Target: the pyrroloquinoline quinone biosynthesis peptide chaperone PqqD from Chthoniobacterales.

Target sequence: MPNTEINPQSRPALAPKVRLQTDQVTGKTVLLYPEGLLQLNSTAQAVVSRCDGKISVDDILCSLGEEYEVGVETLRSDVSEIFSELHQRRLLVFNL

Starting minibinder sequence: NKKLSEDELTEEEIRIVLEAFKKNISMSEEQVKSFSAQMLMSILEWMIEELEEEGNEELEEIYREALREFRELRAAQ

Modelled complex:
Amino acid sequence: MPNTEINPQSRPALAPKVRLQTDQVTGKTVLLYPEGLLQLNSTAQAVVSRCDGKISVDDILCSLGEEYEVGVETLRSDVSEIFSELHQRRLLVFNL
Amino acid sequence: NKKLSEDELTEEEIRIVLEAFKKNISMSEEQVKSFSAQMLMSILEWMIEELEEEGNEELEEIYREALREFRELRAAQ
């Protein structure tokens, strides 16, 4: 499922009242918000932890490619799906 | 790290958390069991802060009671 609505130059950040929380005992990570929580898999955790409102979608892809030693094109589909889902749930905002 | 399984939750602790979360979020017993006690307390504290800011006094009090009971059970072990 392609998602071409998210500008690769935009800088994603957690939406207001959304908090990233990691269980220091188990390593599991969730997004907390007033209506509930969403548990993140390891890929989503890596993506969201880089969503500081200061670097772009493209920068995040490059950073992930470097850290996990994979080609950016390998990551693009999975990362795009993560951004699209979290955008639709209003858990991330994408600022220019 | 090697102590991930030592923070085992009791059935009463699980029930307390599930009863509170059931009021405004959907979470299975399996999901609750997958978190440490520390994480569950952090989630309860977070929900209390958010509900307080929103002025939802009824849910806020439910979460505060759940957190109090959870802490008492942990302290009694």

All structures and binding changes here are computed predictions, not measurements.

## Mutant 1: M27F, W46E

Bottom line on M27F with W46E: poorer predicted binding. In the starting design, the binder's loop residue Met27 rests on target Leu37, and Trp46 in helix 3 lies against target Arg19 and Leu32. The mutant has no reliable pose. Glutamate may be a poor substitute for a ring covering leucine, though M27F could also contribute.

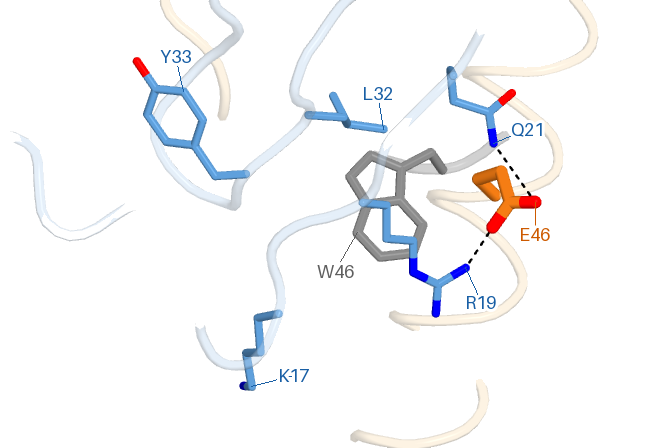
W46E near target Arg19 and Leu32, with the old side chain gray, the new one orange and target residues blue. Throughout, dashed lines are the polar contacts of just the one model drawn; the discussion ignores those that don't recur across predictions.

## Mutant 2: N24A, M39Y

The model says N24A with M39Y weakens the interface. Binder Asn24 only grazes target Pro34 and Glu35, whereas Met39 in helix 3 nestles among target Gln21, Thr22, Asp23 and Val30. The mutant cannot be placed with confidence, perhaps because a rigid ring fits that site less well than flexible methionine.

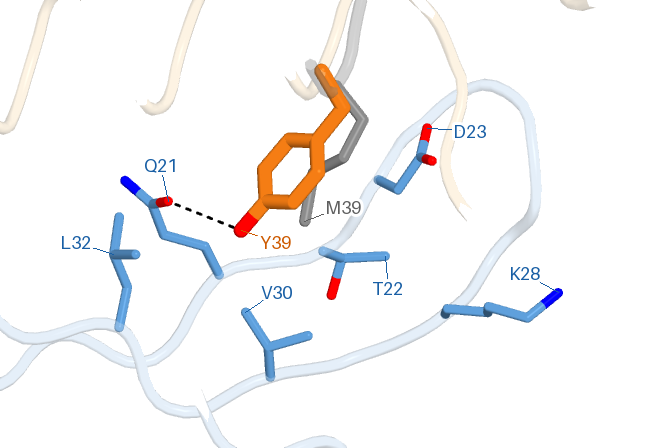
M39Y among target Gln21, Thr22, Asp23 and Val30.

## Mutant 3: N24Q, M47E

Annotation for N24Q with M47E: predicted to reduce affinity. In the binder's loop, Gln24 gains a hydrogen bond to the backbone of target Pro34. Glu47 in helix 3, like the methionine before it, only brushes target Tyr33 and Pro34, and now also Gly36. An unpaired charge there may cost more than the new bond returns.

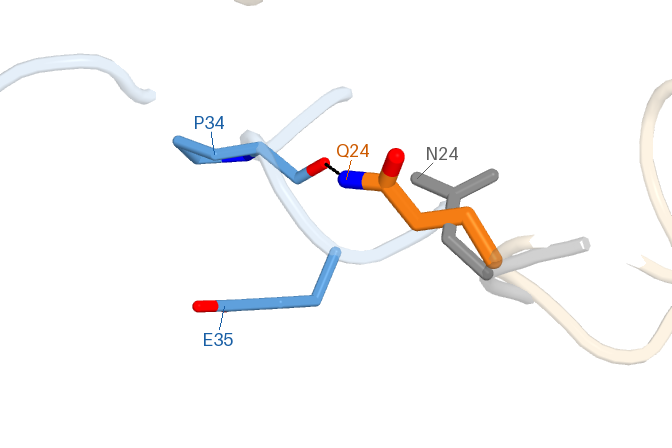
N24Q beside target Pro34 and Glu35.

## Mutant 4: F35Y, M47F

After F35Y and M47F, the predicted affinity is higher. The binder's loop residue Tyr35 keeps phenylalanine's packing on target Lys28 and Val30 and adds a hydrogen bond to Gln39. Binder Phe47 settles against target Gly36, where the absence of a side chain leaves room for a flat ring. Either change could be responsible, and both carry forward in the current lead.

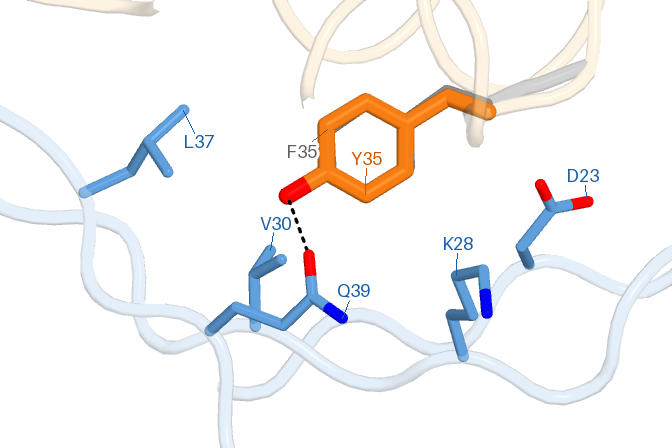
F35Y with target Lys28, Val30 and Gln39.

## Mutant 5: I43M, E50A

With I43M and E50A in place, the binder is expected to bind worse. In helix 3, Met43 keeps isoleucine's contacts with target Leu32 and Leu37 and adds Val30. Ala50 sits on target Pro34, which Glu50 barely reached. Binder Phe47 gains target Leu32, but binder Glu54 comes close to target Glu35, and their repulsion may offset the added packing.

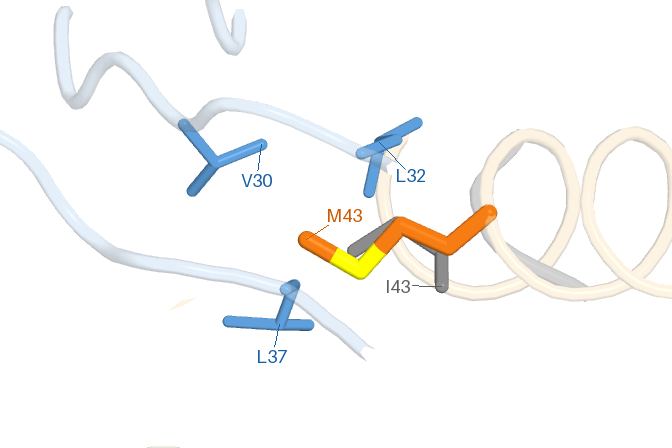
I43M with target Val30, Leu32 and Leu37.

## Mutant 6: M27L, M39D

In terms of predicted binding, M27L with M39D is a large step backward from the current lead. No dependable pose emerges. M27L is a conservative change next to target Leu37. M39D is the likelier problem, since it removes methionine's packing and would put a negative charge beside target Asp23.

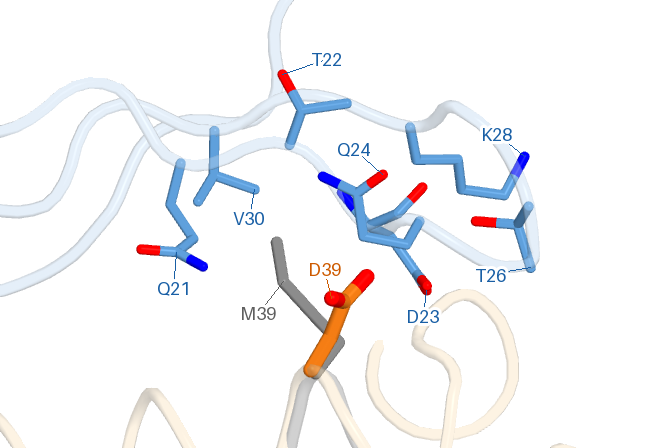
M39D laid onto the earlier design's pose, near target Gln21, Thr22, Asp23 and Val30.

## Mutant 7: I25P, S36A, M39R, E50G

Bottom line on these four changes: much poorer predicted binding, with no credible pose. In the lead, the binder's loop residue Ser36 hydrogen-bonds to target Asp23 through both backbone and side chain, and alanine lacks the hydroxyl. The mutant also gives up Met39, puts proline where Ile25 meets target Gly36, and adds a helix-weakening glycine. Any of these could matter.

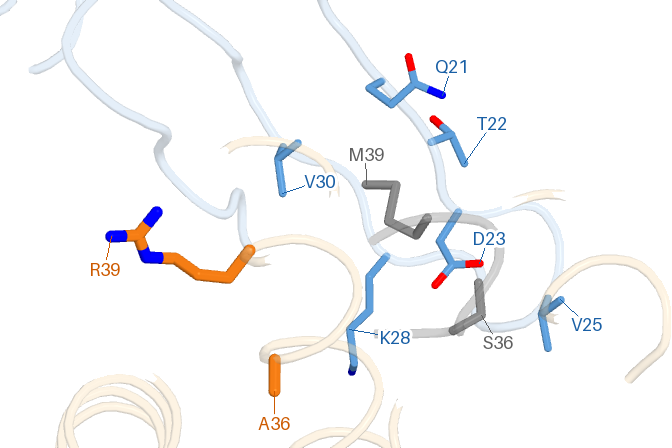
M39R and S36A laid onto the earlier design's pose, near target Gln21, Asp23, Val25 and Val30.

## Mutant 8: N24S, I25L, S34E, E50S

The model says these four changes weaken the interface. Binder Leu25 still lies on target Gly36, and Glu34 in helix 2 rests on target Lys28 as serine did, without forming a salt bridge. Binder Ser24 and Ser50 lose only faint contacts, with target Pro34 and Lys17 respectively. These small shifts do not explain the decline.

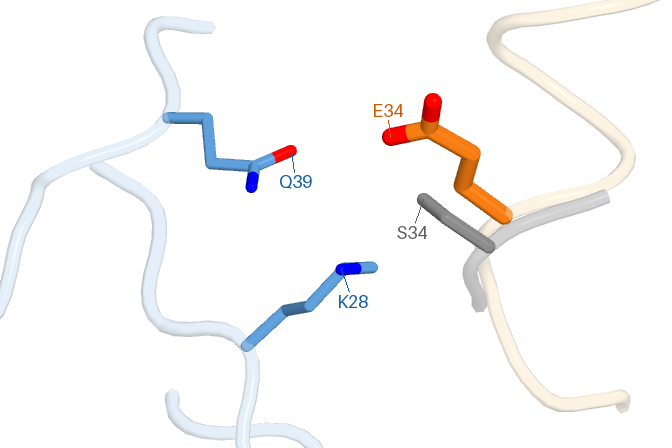
S34E near target Lys28 and Gln39.

## Mutant 9: Y35E, E53Q

Annotation for Y35E with E53Q: predicted to reduce affinity sharply. The model finds no convincing pose. Binder Glu53 in helix 3 only skims target Lys17, so the greater loss is probably the Tyr35 ring, which covers target Lys28 and Val30 and bonds to Gln39. Glutamate offers little nonpolar surface in its place.

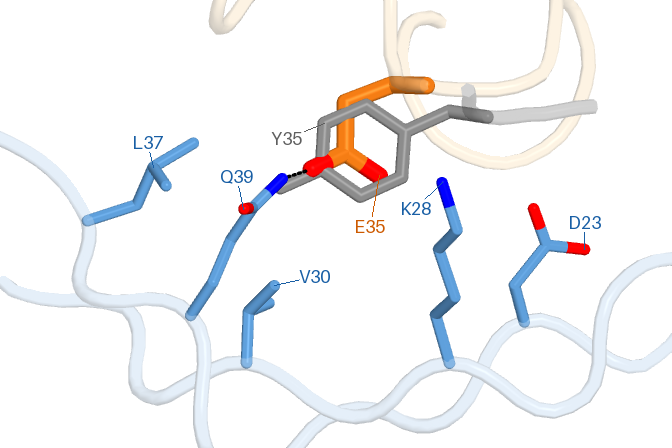
Y35E with target Lys28, Val30 and Gln39.

## Mutant 10: W46Y, L51Y

After W46Y and L51Y, the predicted affinity is much higher. Binder Trp46 lay against target Leu32, Tyr33 and Pro34. Tyr46 packs on target Arg19, Leu32 and Tyr33 and hydrogen-bonds to the Lys17 backbone, while binder Glu49 gains a salt bridge to Arg19. Binder position 51 makes no steady contact before or after, so the hydroxyl-tipped ring at 46 is the likelier cause. Both changes join the lead.

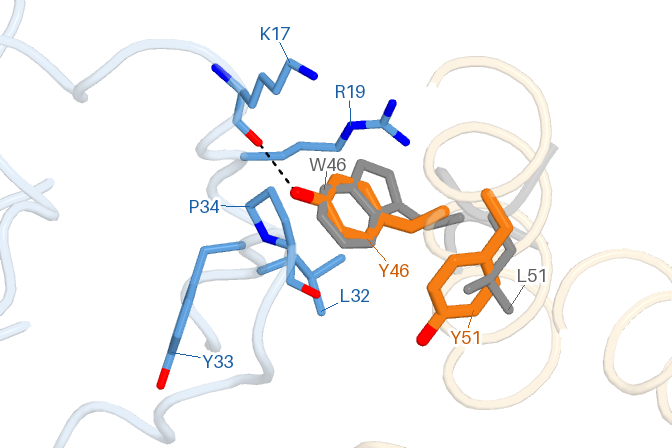
W46Y and L51Y with target Lys17, Arg19, Leu32 and Tyr33.

## Mutant 11: I25H, M39R, S42H, E50T

With these four changes, the binder is expected to bind far worse. Binder Arg39 hydrogen-bonds to target Gln21 and the Thr22 backbone but loses methionine's contact with Val30. His25 leaves target Gly36, and His42 barely reaches target Gln21, like the serine it replaces. Thr50 trades a salt bridge with target Lys17 for packing on Pro34.

Elsewhere, binder Tyr51 bonds to the target's Pro34 backbone and binder Tyr35 slips off target Lys28. The new hydrogen bonds apparently cannot make up for the lost packing and charge pairing.

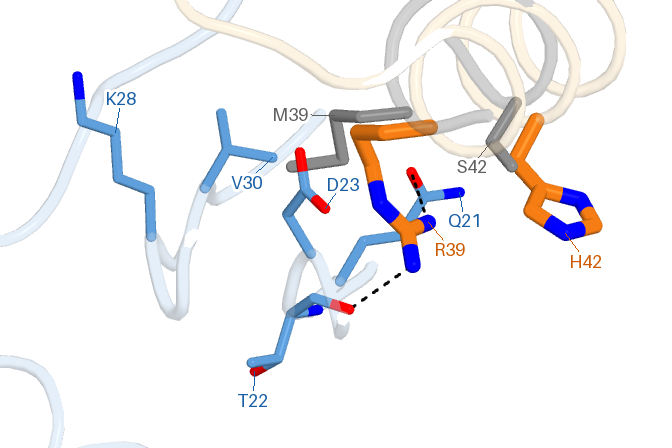
M39R and S42H with target Gln21, Thr22, Asp23 and Val30.

## Mutant 12: M39L, Y46W

In terms of predicted binding, M39L with Y46W falls far behind the current lead. Binder Leu39 keeps target Gln21 and Asp23 but misses Thr22 and Val30, suggesting that hydrophobicity without methionine's reach is not enough. Binder Trp46 packs broadly, adding target Pro34, but loses the Lys17 backbone bond. The salt bridge from binder Glu49 to target Arg19 disappears too.

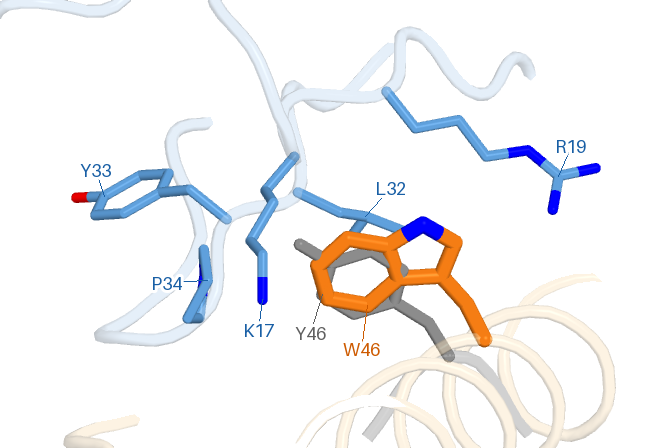
Y46W with target Lys17, Arg19, Leu32, Tyr33 and Pro34.

## Mutant 13: S36M, Y46L

Bottom line on S36M with Y46L: much poorer predicted binding. No trustworthy pose remains. Each change removes a binder hydroxyl, one facing target Asp23 and the other the target's Lys17 backbone, and leucine also lacks the ring that spans target Arg19, Leu32 and Tyr33. Either loss might be enough.

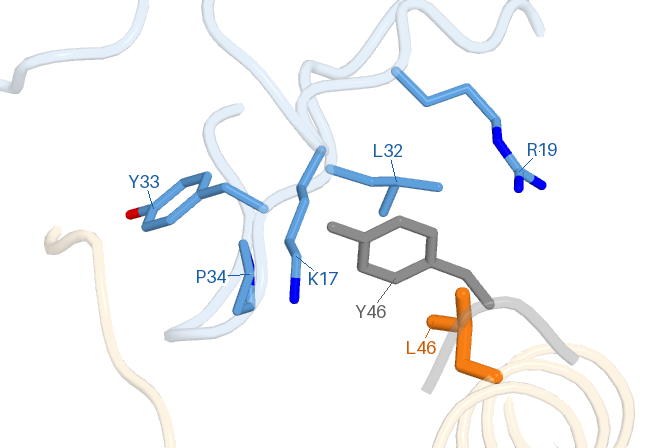
Y46L laid onto the earlier design's pose, near target Lys17, Arg19, Leu32 and Tyr33.

## Mutant 14: I14V, Y35W, E53K, Y63V

The model says these four changes strengthen the interface. Binder Trp35 keeps the hydrogen bond to target Gln39 but shifts its packing from Lys28 and Val30 to Leu37. Binder positions 14 (helix 1) and 63 (helix 4) make no steady target contact before or after.

Binder Ile25 gains target Glu35 and Ser42 gains Gln21, while Met27 leaves Leu37. E53K removes a salt bridge to target Lys17, and binder Glu50 loses its own as well, so these bridges seem dispensable. Trp35 is a plausible source of the gain, though it is not tested alone. All four changes enter the lead.

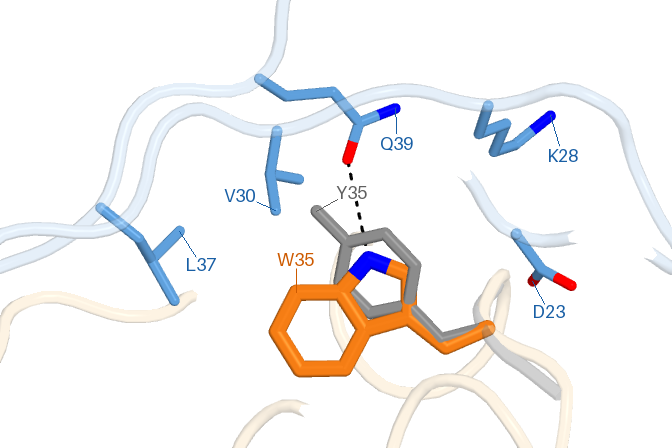
Y35W with target Lys28, Val30, Leu37 and Gln39.

## Mutant 15: S36I, E54A

Annotation for S36I with E54A: predicted to reduce affinity severely. The binder no longer docks convincingly. Its Glu54 has no steady target contact, which points to Ser36. Bulky, branched isoleucine cannot supply serine's side-chain bond to target Asp23 and may crowd Val25.

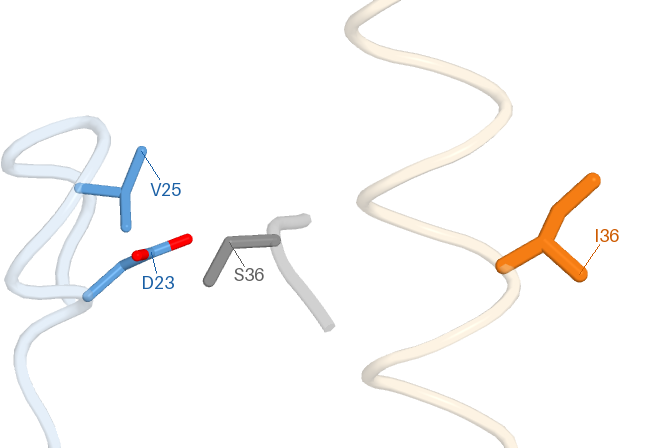
S36I laid onto the earlier design's pose, beside target Asp23 and Val25.

## Mutant 16: K22E, K23Y

After K22E and K23Y, the predicted affinity is about the same. Both binder positions, at the end of helix 1 and the start of the next loop, stay clear of the target. Binder Ser34 gains a backbone bond to target Lys28, and Trp35 picks up Lys28 and Val30, without evident benefit. The lead is unchanged.

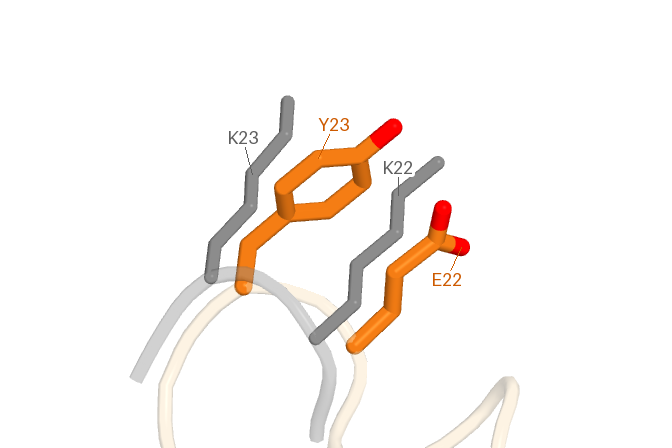
K22E and K23Y, with no target residue close enough to draw.

## Mutant 17: S34G, E54D

With S34G and E54D, the binder is expected to bind about as well as the lead. Binder Gly34 replaces serine's packing on target Lys28 with a backbone hydrogen bond, and Asp54 forms a new salt bridge to target Lys17. The serine side chain appears unnecessary, and neither change is kept.

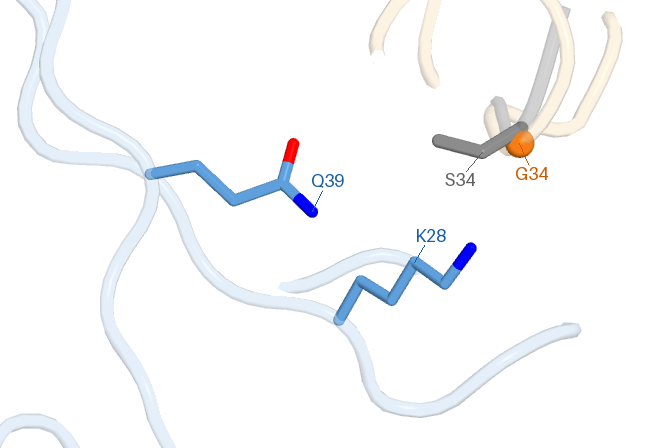
S34G near target Lys28 and Gln39.

## Mutant 18: D7E, E50L

In terms of predicted binding, D7E with E50L is roughly level with the current lead, which stays. The binder's loop residue Glu7 touches target Val25 just as aspartate did. Binder Leu50 packs on target Pro34, but Phe47 loses that contact and Trp35 loses its bond to target Gln39, so the effects may cancel.

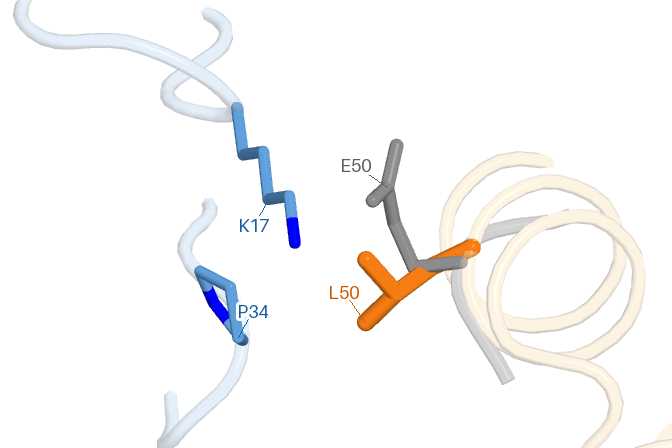
E50L near target Lys17 and Pro34.

## Final design

The best design is mutant 14, which has a confidently modelled interface and is predicted to bind far better than the start. It carries I14V, F35W, W46Y, M47F, L51Y, E53K and Y63V.

Final sequence: NKKLSEDELTEEEVRIVLEAFKKNISMSEEQVKSWSAQMLMSILEYFIEEYEKEGNEELEEIVREALREFRELRAAQ

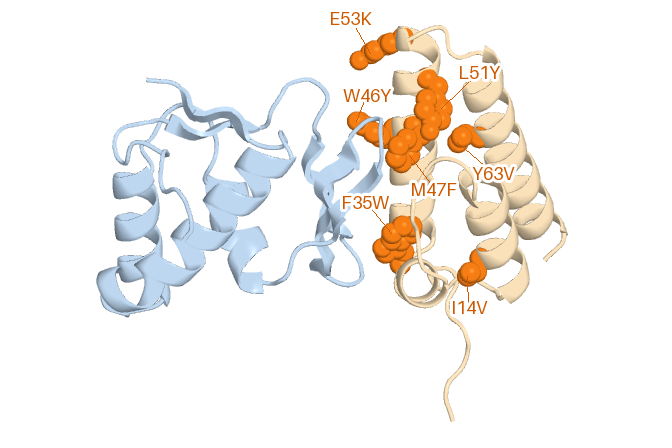
The final complex, with the target pale blue, the binder pale orange and side chains that differ from the start as orange spheres.

## What the target wants

The predictions favor a binder whose helix 3 and preceding loop cover the target's strands, although every preference is inferred from combined changes.

Binder position 36 favors a small serine that hydrogen-bonds to target Asp23. Position 39 favors long, flexible, uncharged methionine, reaching from target Gln21, Thr22 and Asp23 to Val30. Every mutant replacing either residue fares worse.

Position 46 favors tyrosine, which covers target Arg19, Leu32 and Tyr33 and bonds to the target backbone, with binder Glu49 pairing with Arg19. Position 35 favors an aromatic ring that can hydrogen-bond to target Gln39. Binder Ile43 on target Leu32, Phe47 on Pro34 and Gly36, and Ile25 on Glu35 and Gly36 supply the surrounding packing.

The predictions argue against glutamate in place of the rings at binder positions 35 and 46, nonpolar residues at 36, and charged, aromatic or shorter residues at 39. Binder positions 7, 22, 23, 34 and 54 tolerate some change, and salt bridges to target Lys17 appear optional.